Substitutions at the interface of a minibinder with a pentapeptide repeat protein

The starting design was a 73-residue, three-helix minibinder directed against a pentapeptide repeat-containing protein from Nostocaceae. All structures and effects described here were computed, and none was measured experimentally.

Target sequence: MEAANLDNTNLSGANLRGAYMEGTELNDAILNGANLSGARGGQANFINASFVNTNLSGAEMYQCGFNGANFSHAILRDAFVNHSSFDGANFTNADLRSVEGFYNIRKAIFCNTIMPDGSIWYDSIGY

Starting design: SEEKEAQIKYLQKLLVESMKDAIKIGKQLKELEENSDETEEEIRKKYGFGKEDYEQAPKIMEDIVEMIEELEQ

In silico complex, binder last:
């Protein structure tokens, strides 16, 4: 299942807890309400994917592409996202506490977002 | 505002952490080049980073600096 092409797939509500999905292509996928807690998705691509209300707690997502992804109300607590990209990603109402490697954040949207250090950002930067 | 000041402080810390990460990657890549015959693809699979991440680091740091500057306006 690793390195599968699942672009444009609707995985809403799917139970993918602990899934091995390294290298998977999930561009434009819908993962709303899915459980990806503890998933291992290194080098996966999620360009423009939807993670509304998605549980990504503790997920290992090294070198992933998340540009344009919608993380509204997502939980990424303790996720590991080193060397991933988030250009244009939406973190409105997301919980990012203790996320590691969250550096590439220009043009991301932060509105009522719990940042990795626990602080709350109420408005988007550049607003 | 207090919110902007807190955001600037967060971003200043983020800038330092991104720099530490870049230095760490650069050292690891140099050691692998000198002491291993692993391909770039093998390194990416084994360690979760590659040369492109090191090359991207100055842009990420520059972006953080620009975010700070926008908040200071």
């Amino acid at each position: 299942m690793e390195a599968a092409n699942l672009d444009n797939t609707n995985l809403s509500g799917a139970n993918l807890r602990g899934a091995y999905m390294e290298g998977t292509e999930l561009n434009d996928a819908i993962l709303n309400g899915a459980n990806l807690s503890g998933a291992r998705g290194g080098q996966a691509n999620f360009i423009n994917a939807s993670f509304v209300n998605t549980n990504l707690s503790g997920a290992e997502m090294y070198q992933c592409g998340f540009n344009g992804a919608n993380f509204s109300h997502a939980i990424l607590r303790d996720a590991f996202v080193n060397h991933s990209s988030f250009d244009g990603a939406n973190f409105t109402n997301a919980d990012l506490r203790s996320v590691e490697g969250f550096y590439n954040i220009r043009k991301a949207i932060f509105c009522n977002t719990i940042m990795p250090d626990g602080s709350i950002w109420y408005d988007s930067i550049g607003y | 505002s207090e919110e902007k000041e807190a955001q600037i402080k967060y971003l200043q810390k983020l800038l330092v952490e991104s720099m530490k990460d870049a230095i760490k990657i650069g050292k690891q890549l140099k050691e692998l080049e000198e002491n291993s015959d692993e391909t770039e693809e093998e390194i990416r699979k084994k360690y979760g980073f590659g040369k492109e991440d090191y090359e991207q680091a100055p842009k990420i740091m520059e972006d953080i600096v620009e975010m700070i500057e926008e908040l200071e306006q």

The binder rested mainly on its first and third helices. On helix 1, E3 lay against target Y122 and near target D123, Q7 and L11 met target W121, and Y10 covered target M115, P116, D117 and W121. Binder L14, S18, D21 and I60 gathered around target Y103. Binder D21 and the G48 backbone hydrogen-bonded to target H83, as did E52 and D53 to target Q63. On helix 3, D63, E66 and E70 formed salt bridges with target R106, while M67 lay against target I105, R106 and I125. Each round modified the best design so far, termed the reference.

1. When introduced into this binder, G50->A + E52->D + E66->Q was predicted to impair binding. The shorter D52 lost the hydrogen bond to target Q63, and neutral Q66 touched target R106 without a salt bridge. The bond from the G48 backbone to target H83 also disappeared, leaving several possible causes.

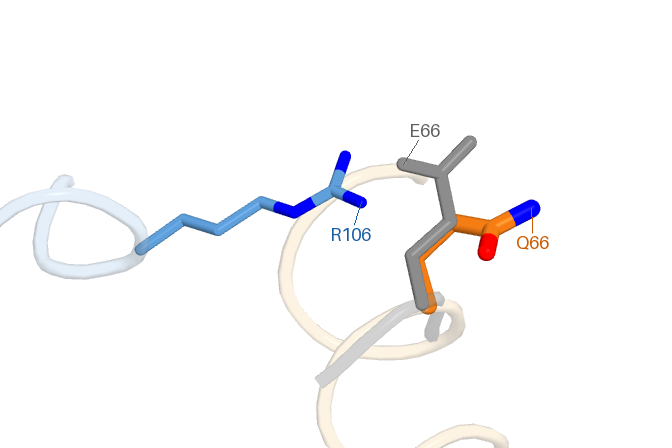
E66->Q beside target R106, with the old side chain in gray, the new one in orange and target residues in blue. Only one of the repeated predictions is pictured each time, with dashes for its possible hydrogen bonds; the text follows the consensus of the predictions, so the two can differ.

2. Per the model, E3->D + L14->E + D53->E probably impaired recognition of the target severely. The variant could not be placed reliably, so its contacts were unknown. L14 had lain against target Y103 and I105, where burying a carboxylate would plausibly be costly, and lengthening D53 may have disturbed its bond to target Q63.

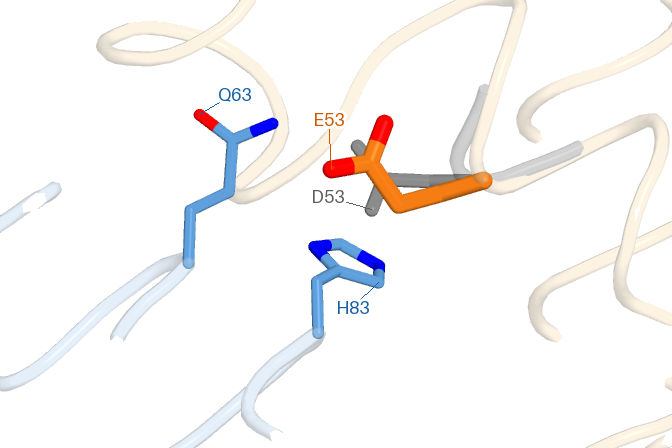
D53->E near target Q63 and H83, overlaid on the reference pose.

3. After E3->L + L14->V + R44->Q, the binder was expected to hold the target more loosely than the reference did. L3 spread over target W121, Y122 and D123, and Q44 hydrogen-bonded to target Q63. However, the smaller V14 and the unchanged M67 both lost target I105, and G48 and E52 lost their hydrogen bonds. These losses apparently outweighed the gains.

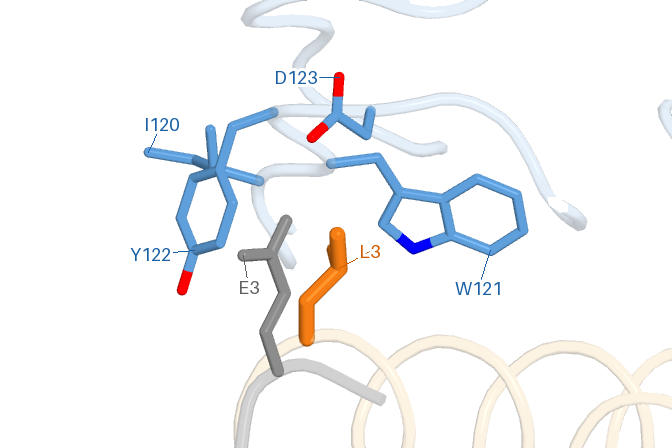
E3->L beside target I120, W121, Y122 and D123.

4. The Y10->F + S18->L + R44->K variant was compared with the reference, and its predicted binding was judged worse. F10 and L18 kept their predecessors' partners, and K44 remained marginal. Binder D21 switched its hydrogen bond from target H83 to target Y103, and I25 also left that histidine, suggesting that loosening around it mattered.

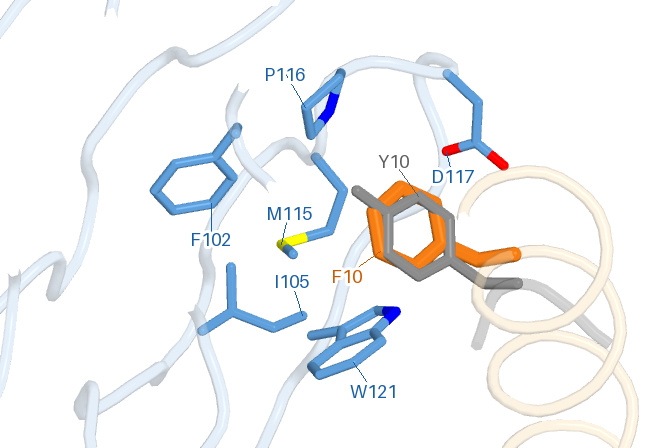
Y10->F among target M115, P116, D117 and W121.

5. E3->R + Q7->K + Q28->K improved predicted binding, and the variant became the reference. R3 stayed against target Y122 while removing a negative charge near target D123. K7 retained target W121 and added a salt bridge to target D123 and a hydrogen bond to its backbone. As K28 made no lasting contact, better charge pairing at positions 3 and 7 was the likely cause.

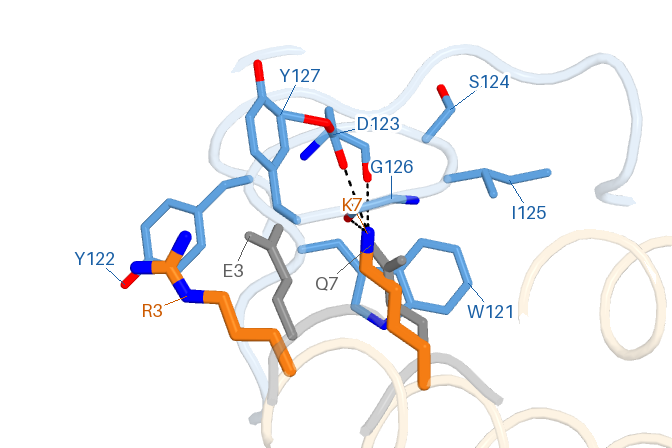
Q7->K and E3->R beside target W121, Y122 and D123.

6. Introducing I25->M + R44->K + M61->I had no appreciable effect on computed binding, and the reference was kept. M25 lay against target H83 as isoleucine had, and position 61 stayed off the interface. K44 settled against target Q63 while E52 lost its bond to that residue, so the bond was perhaps minor or compensated.

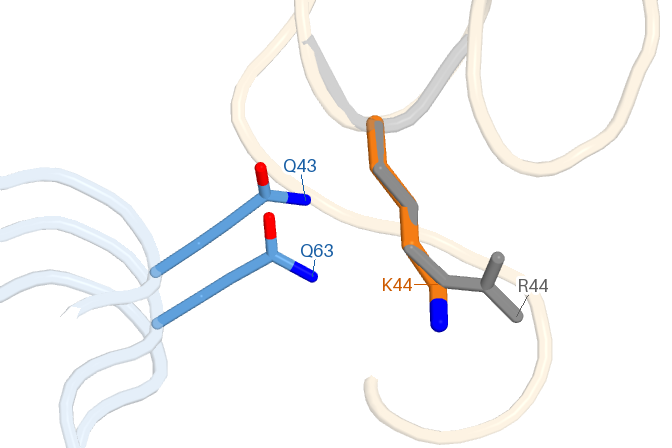
R44->K near target Q43 and Q63.

7. According to the model, R44->K + E66->Q + E70->D probably impaired recognition. K44 only grazed the target, but two salt bridges to target R106 were lost: Q66 had no charge, and the shorter D70 met target Y127 instead. Binder M67 also left the arginine, and L14 left target I105. The acids of helix 3 seemed to need both charge and reach.

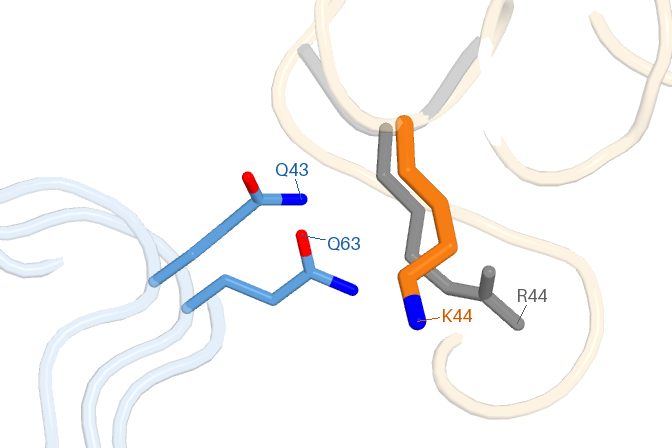
R44->K shown with target Q43 and Q63.

8. After R3->E + K7->Q + K24->R, the modelled binder held on more loosely than the reference. E3 again placed a negative charge near target D123, Q7 lacked the lysine's salt bridge and hydrogen bond, and R24 only brushed target H83. Because K28 was still present, this reversal supported positions 3 and 7 as the source of the earlier gain.

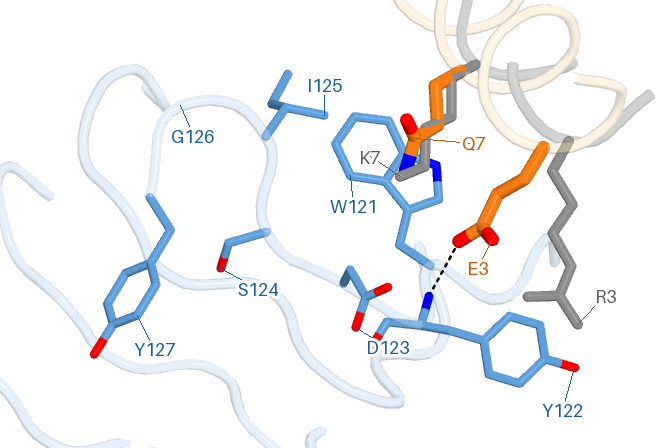
K7->Q and R3->E beside target W121, Y122 and D123.

9. Set against the reference, R3->W + Y10->T + D21->Q was judged worse in predicted binding. W3 kept target Y122, T10 hydrogen-bonded to target D117 and S119, and K13 gained a salt bridge to target D117. Yet T10 no longer reached target P116, L14 lost target Y103 and I105, and neither Q21 nor G48 bonded to target H83. The new polar contacts apparently could not compensate.

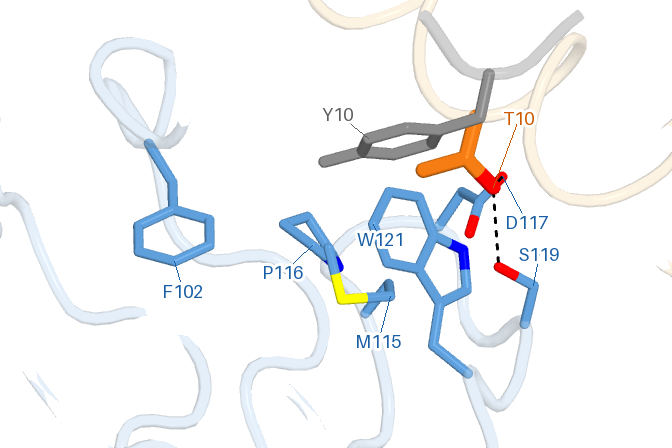
Y10->T among target M115, P116, D117, S119 and W121.

10. Y10->F + D21->N + D63->N weakened computed binding. F10 again preserved the ring's packing, whereas N21 lost the hydrogen bond to target H83 and N63 the salt bridge to target R106. Since asparagine is close to aspartate in size, the missing carboxylates were the likelier cause, although a cost from F10 could not be excluded.

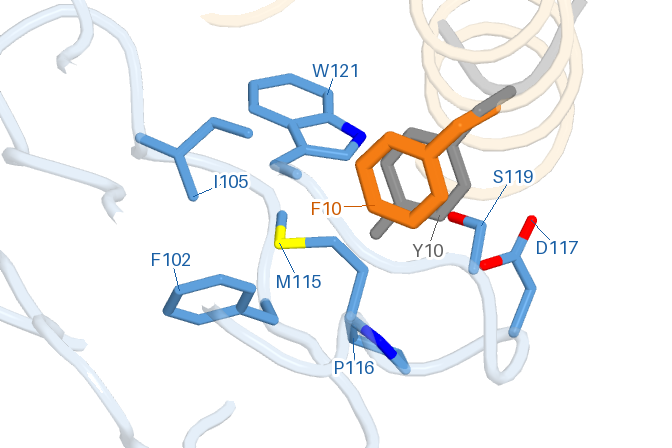
Y10->F beside target M115, P116, D117 and W121.

11. When introduced together, A6->T + V16->P + I25->M was predicted to improve binding, and all three substitutions passed into the new reference. T6 lightly touched target S119, I120 and W121, M25 stayed on target H83, and P16 had no stable partner. E52 lost its bond to target Q63, and E66 kept only its salt bridge to target R106. These contacts did not explain the gain, although proline might have altered the shape of helix 1.

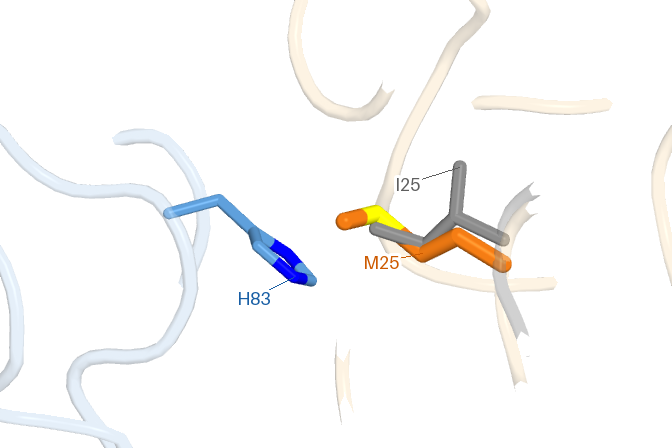
I25->M beside target H83.

12. Per the model, E17->D + D53->N + M67->F probably damaged recognition greatly. No dependable arrangement of the complex emerged. In the reference, E17 had touched target Y103, D53 had bonded to target Q63, and M67 had fitted among target I105, R106 and I125. A rigid ring may have suited that space less well than flexible methionine, but its effect was not isolated.

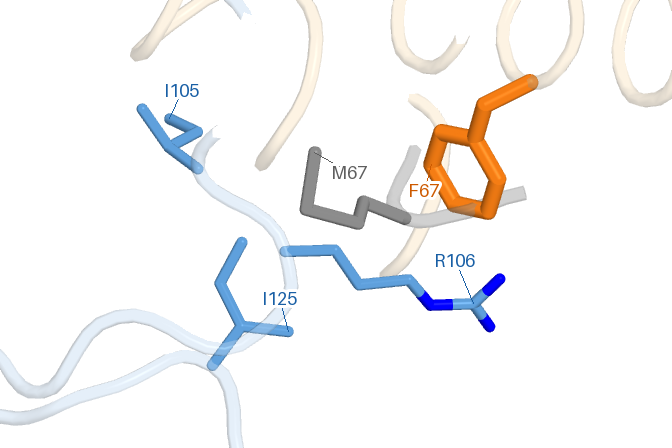
M67->F among target I105, R106 and I125, overlaid on the reference pose.

13. After K7->V + R44->Q + I64->M, the binder was expected to hold on far more loosely than the reference, and its position became uncertain. Valine could not reproduce the salt bridge from K7 to target D123 or its bonds to the backbone of target D123 and S124. This seemed the largest loss, as R44 had only rested on target Q63 and I64 had scarcely reached target Y103.

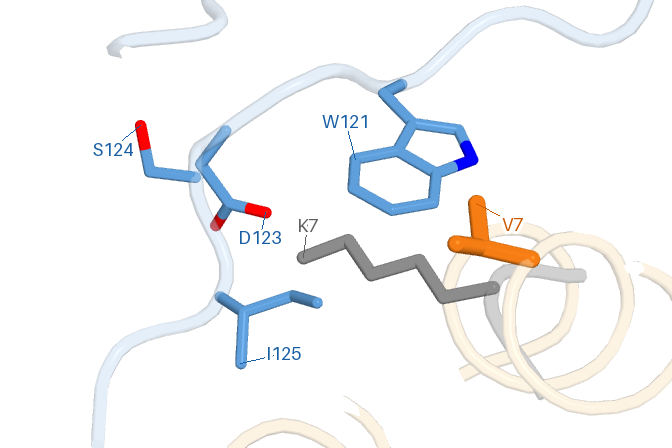
K7->V near target W121, D123, S124 and I125, overlaid on the reference pose.

14. The S1->D + K7->Q + S36->T variant was judged far worse than the reference in modelled binding. Q7 touched target W121 and I125 and bonded to the backbone of target D123, but lost the salt bridge and the bond to target S124. Binder D21 and G48 also lost contacts with target H83. Positions 1 and 36 lay off the interface, which implicated the missing lysine.

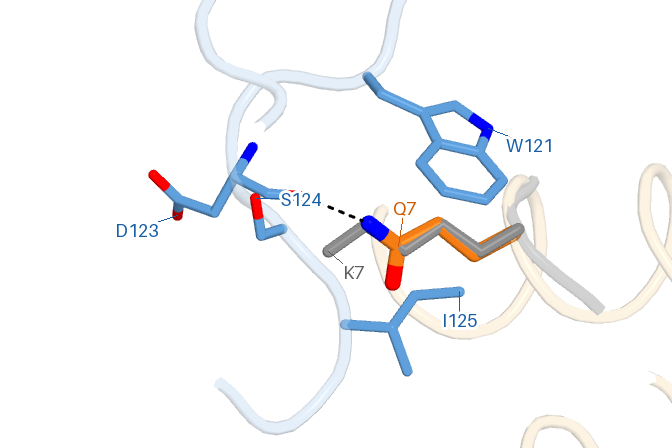
K7->Q beside target W121, D123, S124 and I125.

15. T6->K + Q12->I + F49->T sharply weakened predicted binding, leaving no trustworthy placement. F49 had rested against target H83, and a small polar threonine may have withdrawn that aromatic support. Position 12 had been out of contact, but a long lysine at position 6 might have crowded target S119 to W121.

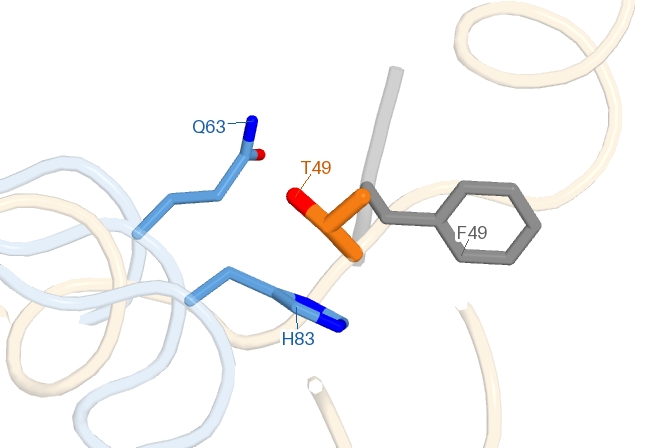
F49->T near target Q63 and H83, overlaid on the reference pose.

16. In this binder, Y10->H + G48->Y + Q56->L was predicted to impair binding severely. The new contacts could not be assigned. The smaller, more polar histidine may have covered target M115, P116 and W121 poorly, and replacing glycine could have distorted the loop that bonded to target H83. Q56 had only skimmed target N104.

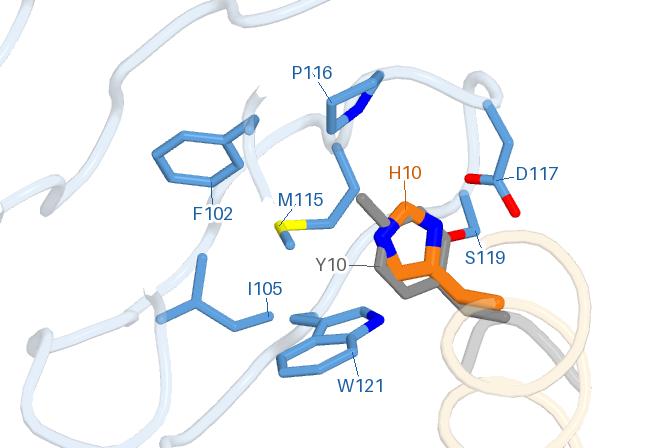
Y10->H among target M115, P116, D117 and W121.

17. The model indicated that T6->P + M25->E + E70->K probably caused a large loss of recognition, and it gave no reliable binding orientation. K70 replaced a salt-bridge partner of target R106 with a like charge, which would be expected to repel it. E25 also put a charge where methionine had packed against target H83, and P6 may have disrupted helix 1.

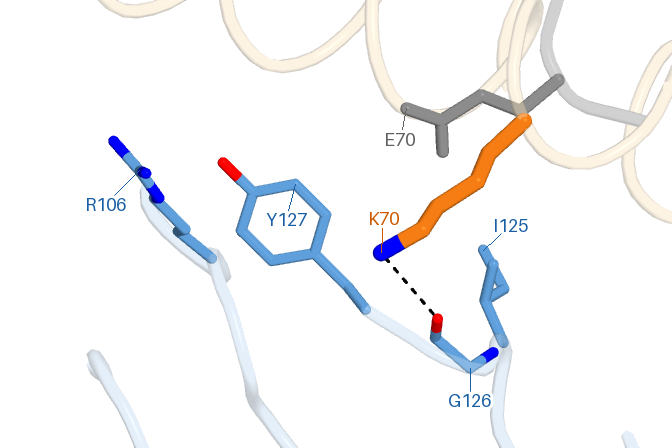
E70->K near target R106, I125, G126 and Y127.

18. After D21->V + Q56->K + L71->K, the predicted hold on the target was far looser than that of the reference, and the bound geometry was unresolved. Valine could not supply the hydrogen bond from D21 to target H83. K71 replaced a nonpolar contact with target I125, and both new lysines added positive charge to the helix facing target R106, plausibly to its detriment.

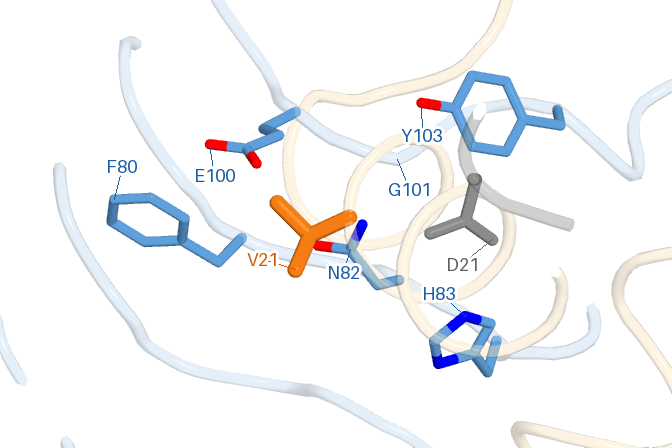
D21->V near target N82, H83 and Y103, overlaid on the reference pose.

The best design was that of round 11, which carried E3->R + A6->T + Q7->K + V16->P + I25->M + Q28->K and was predicted to bind far better than the starting design, with a confidently modelled interface.

Final design: SERKETKIKYLQKLLPESMKDAIKMGKKLKELEENSDETEEEIRKKYGFGKEDYEQAPKIMEDIVEMIEELEQ

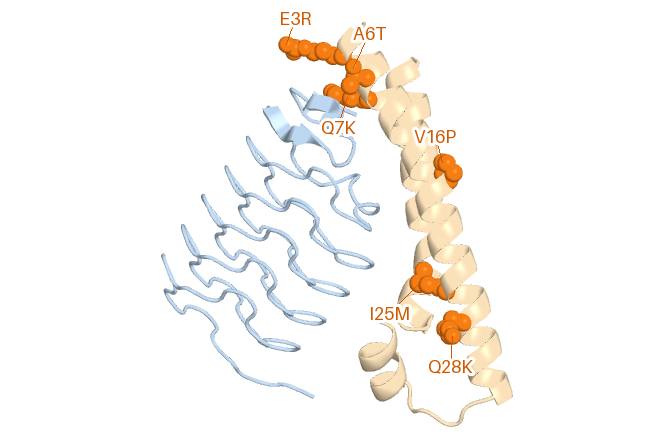
The final complex, with the target in pale blue, the binder in pale orange and side chains differing from the start as orange spheres.

Because substitutions were always made in groups, the preferences at single positions remained inferences. The predictions most clearly favored complementary charge at two sites: lysine at binder position 7, with no acid at position 3, facing target D123, and the acids D63, E66 and E70 around target R106. They also favored retaining broad packing, with Y10 and L11 on target W121, L14 and I60 on target Y103, and M67 and L71 on target I125. Target H83 appeared best served by aspartates at binder positions 21 and 53, a nonpolar side chain at 25, and an intact G48 and F49 loop. The predictions disfavored variants that removed K7, neutralized, shortened or reversed the acids facing target R106, or put smaller or charged side chains at the nonpolar contacts, even when new hydrogen bonds formed elsewhere.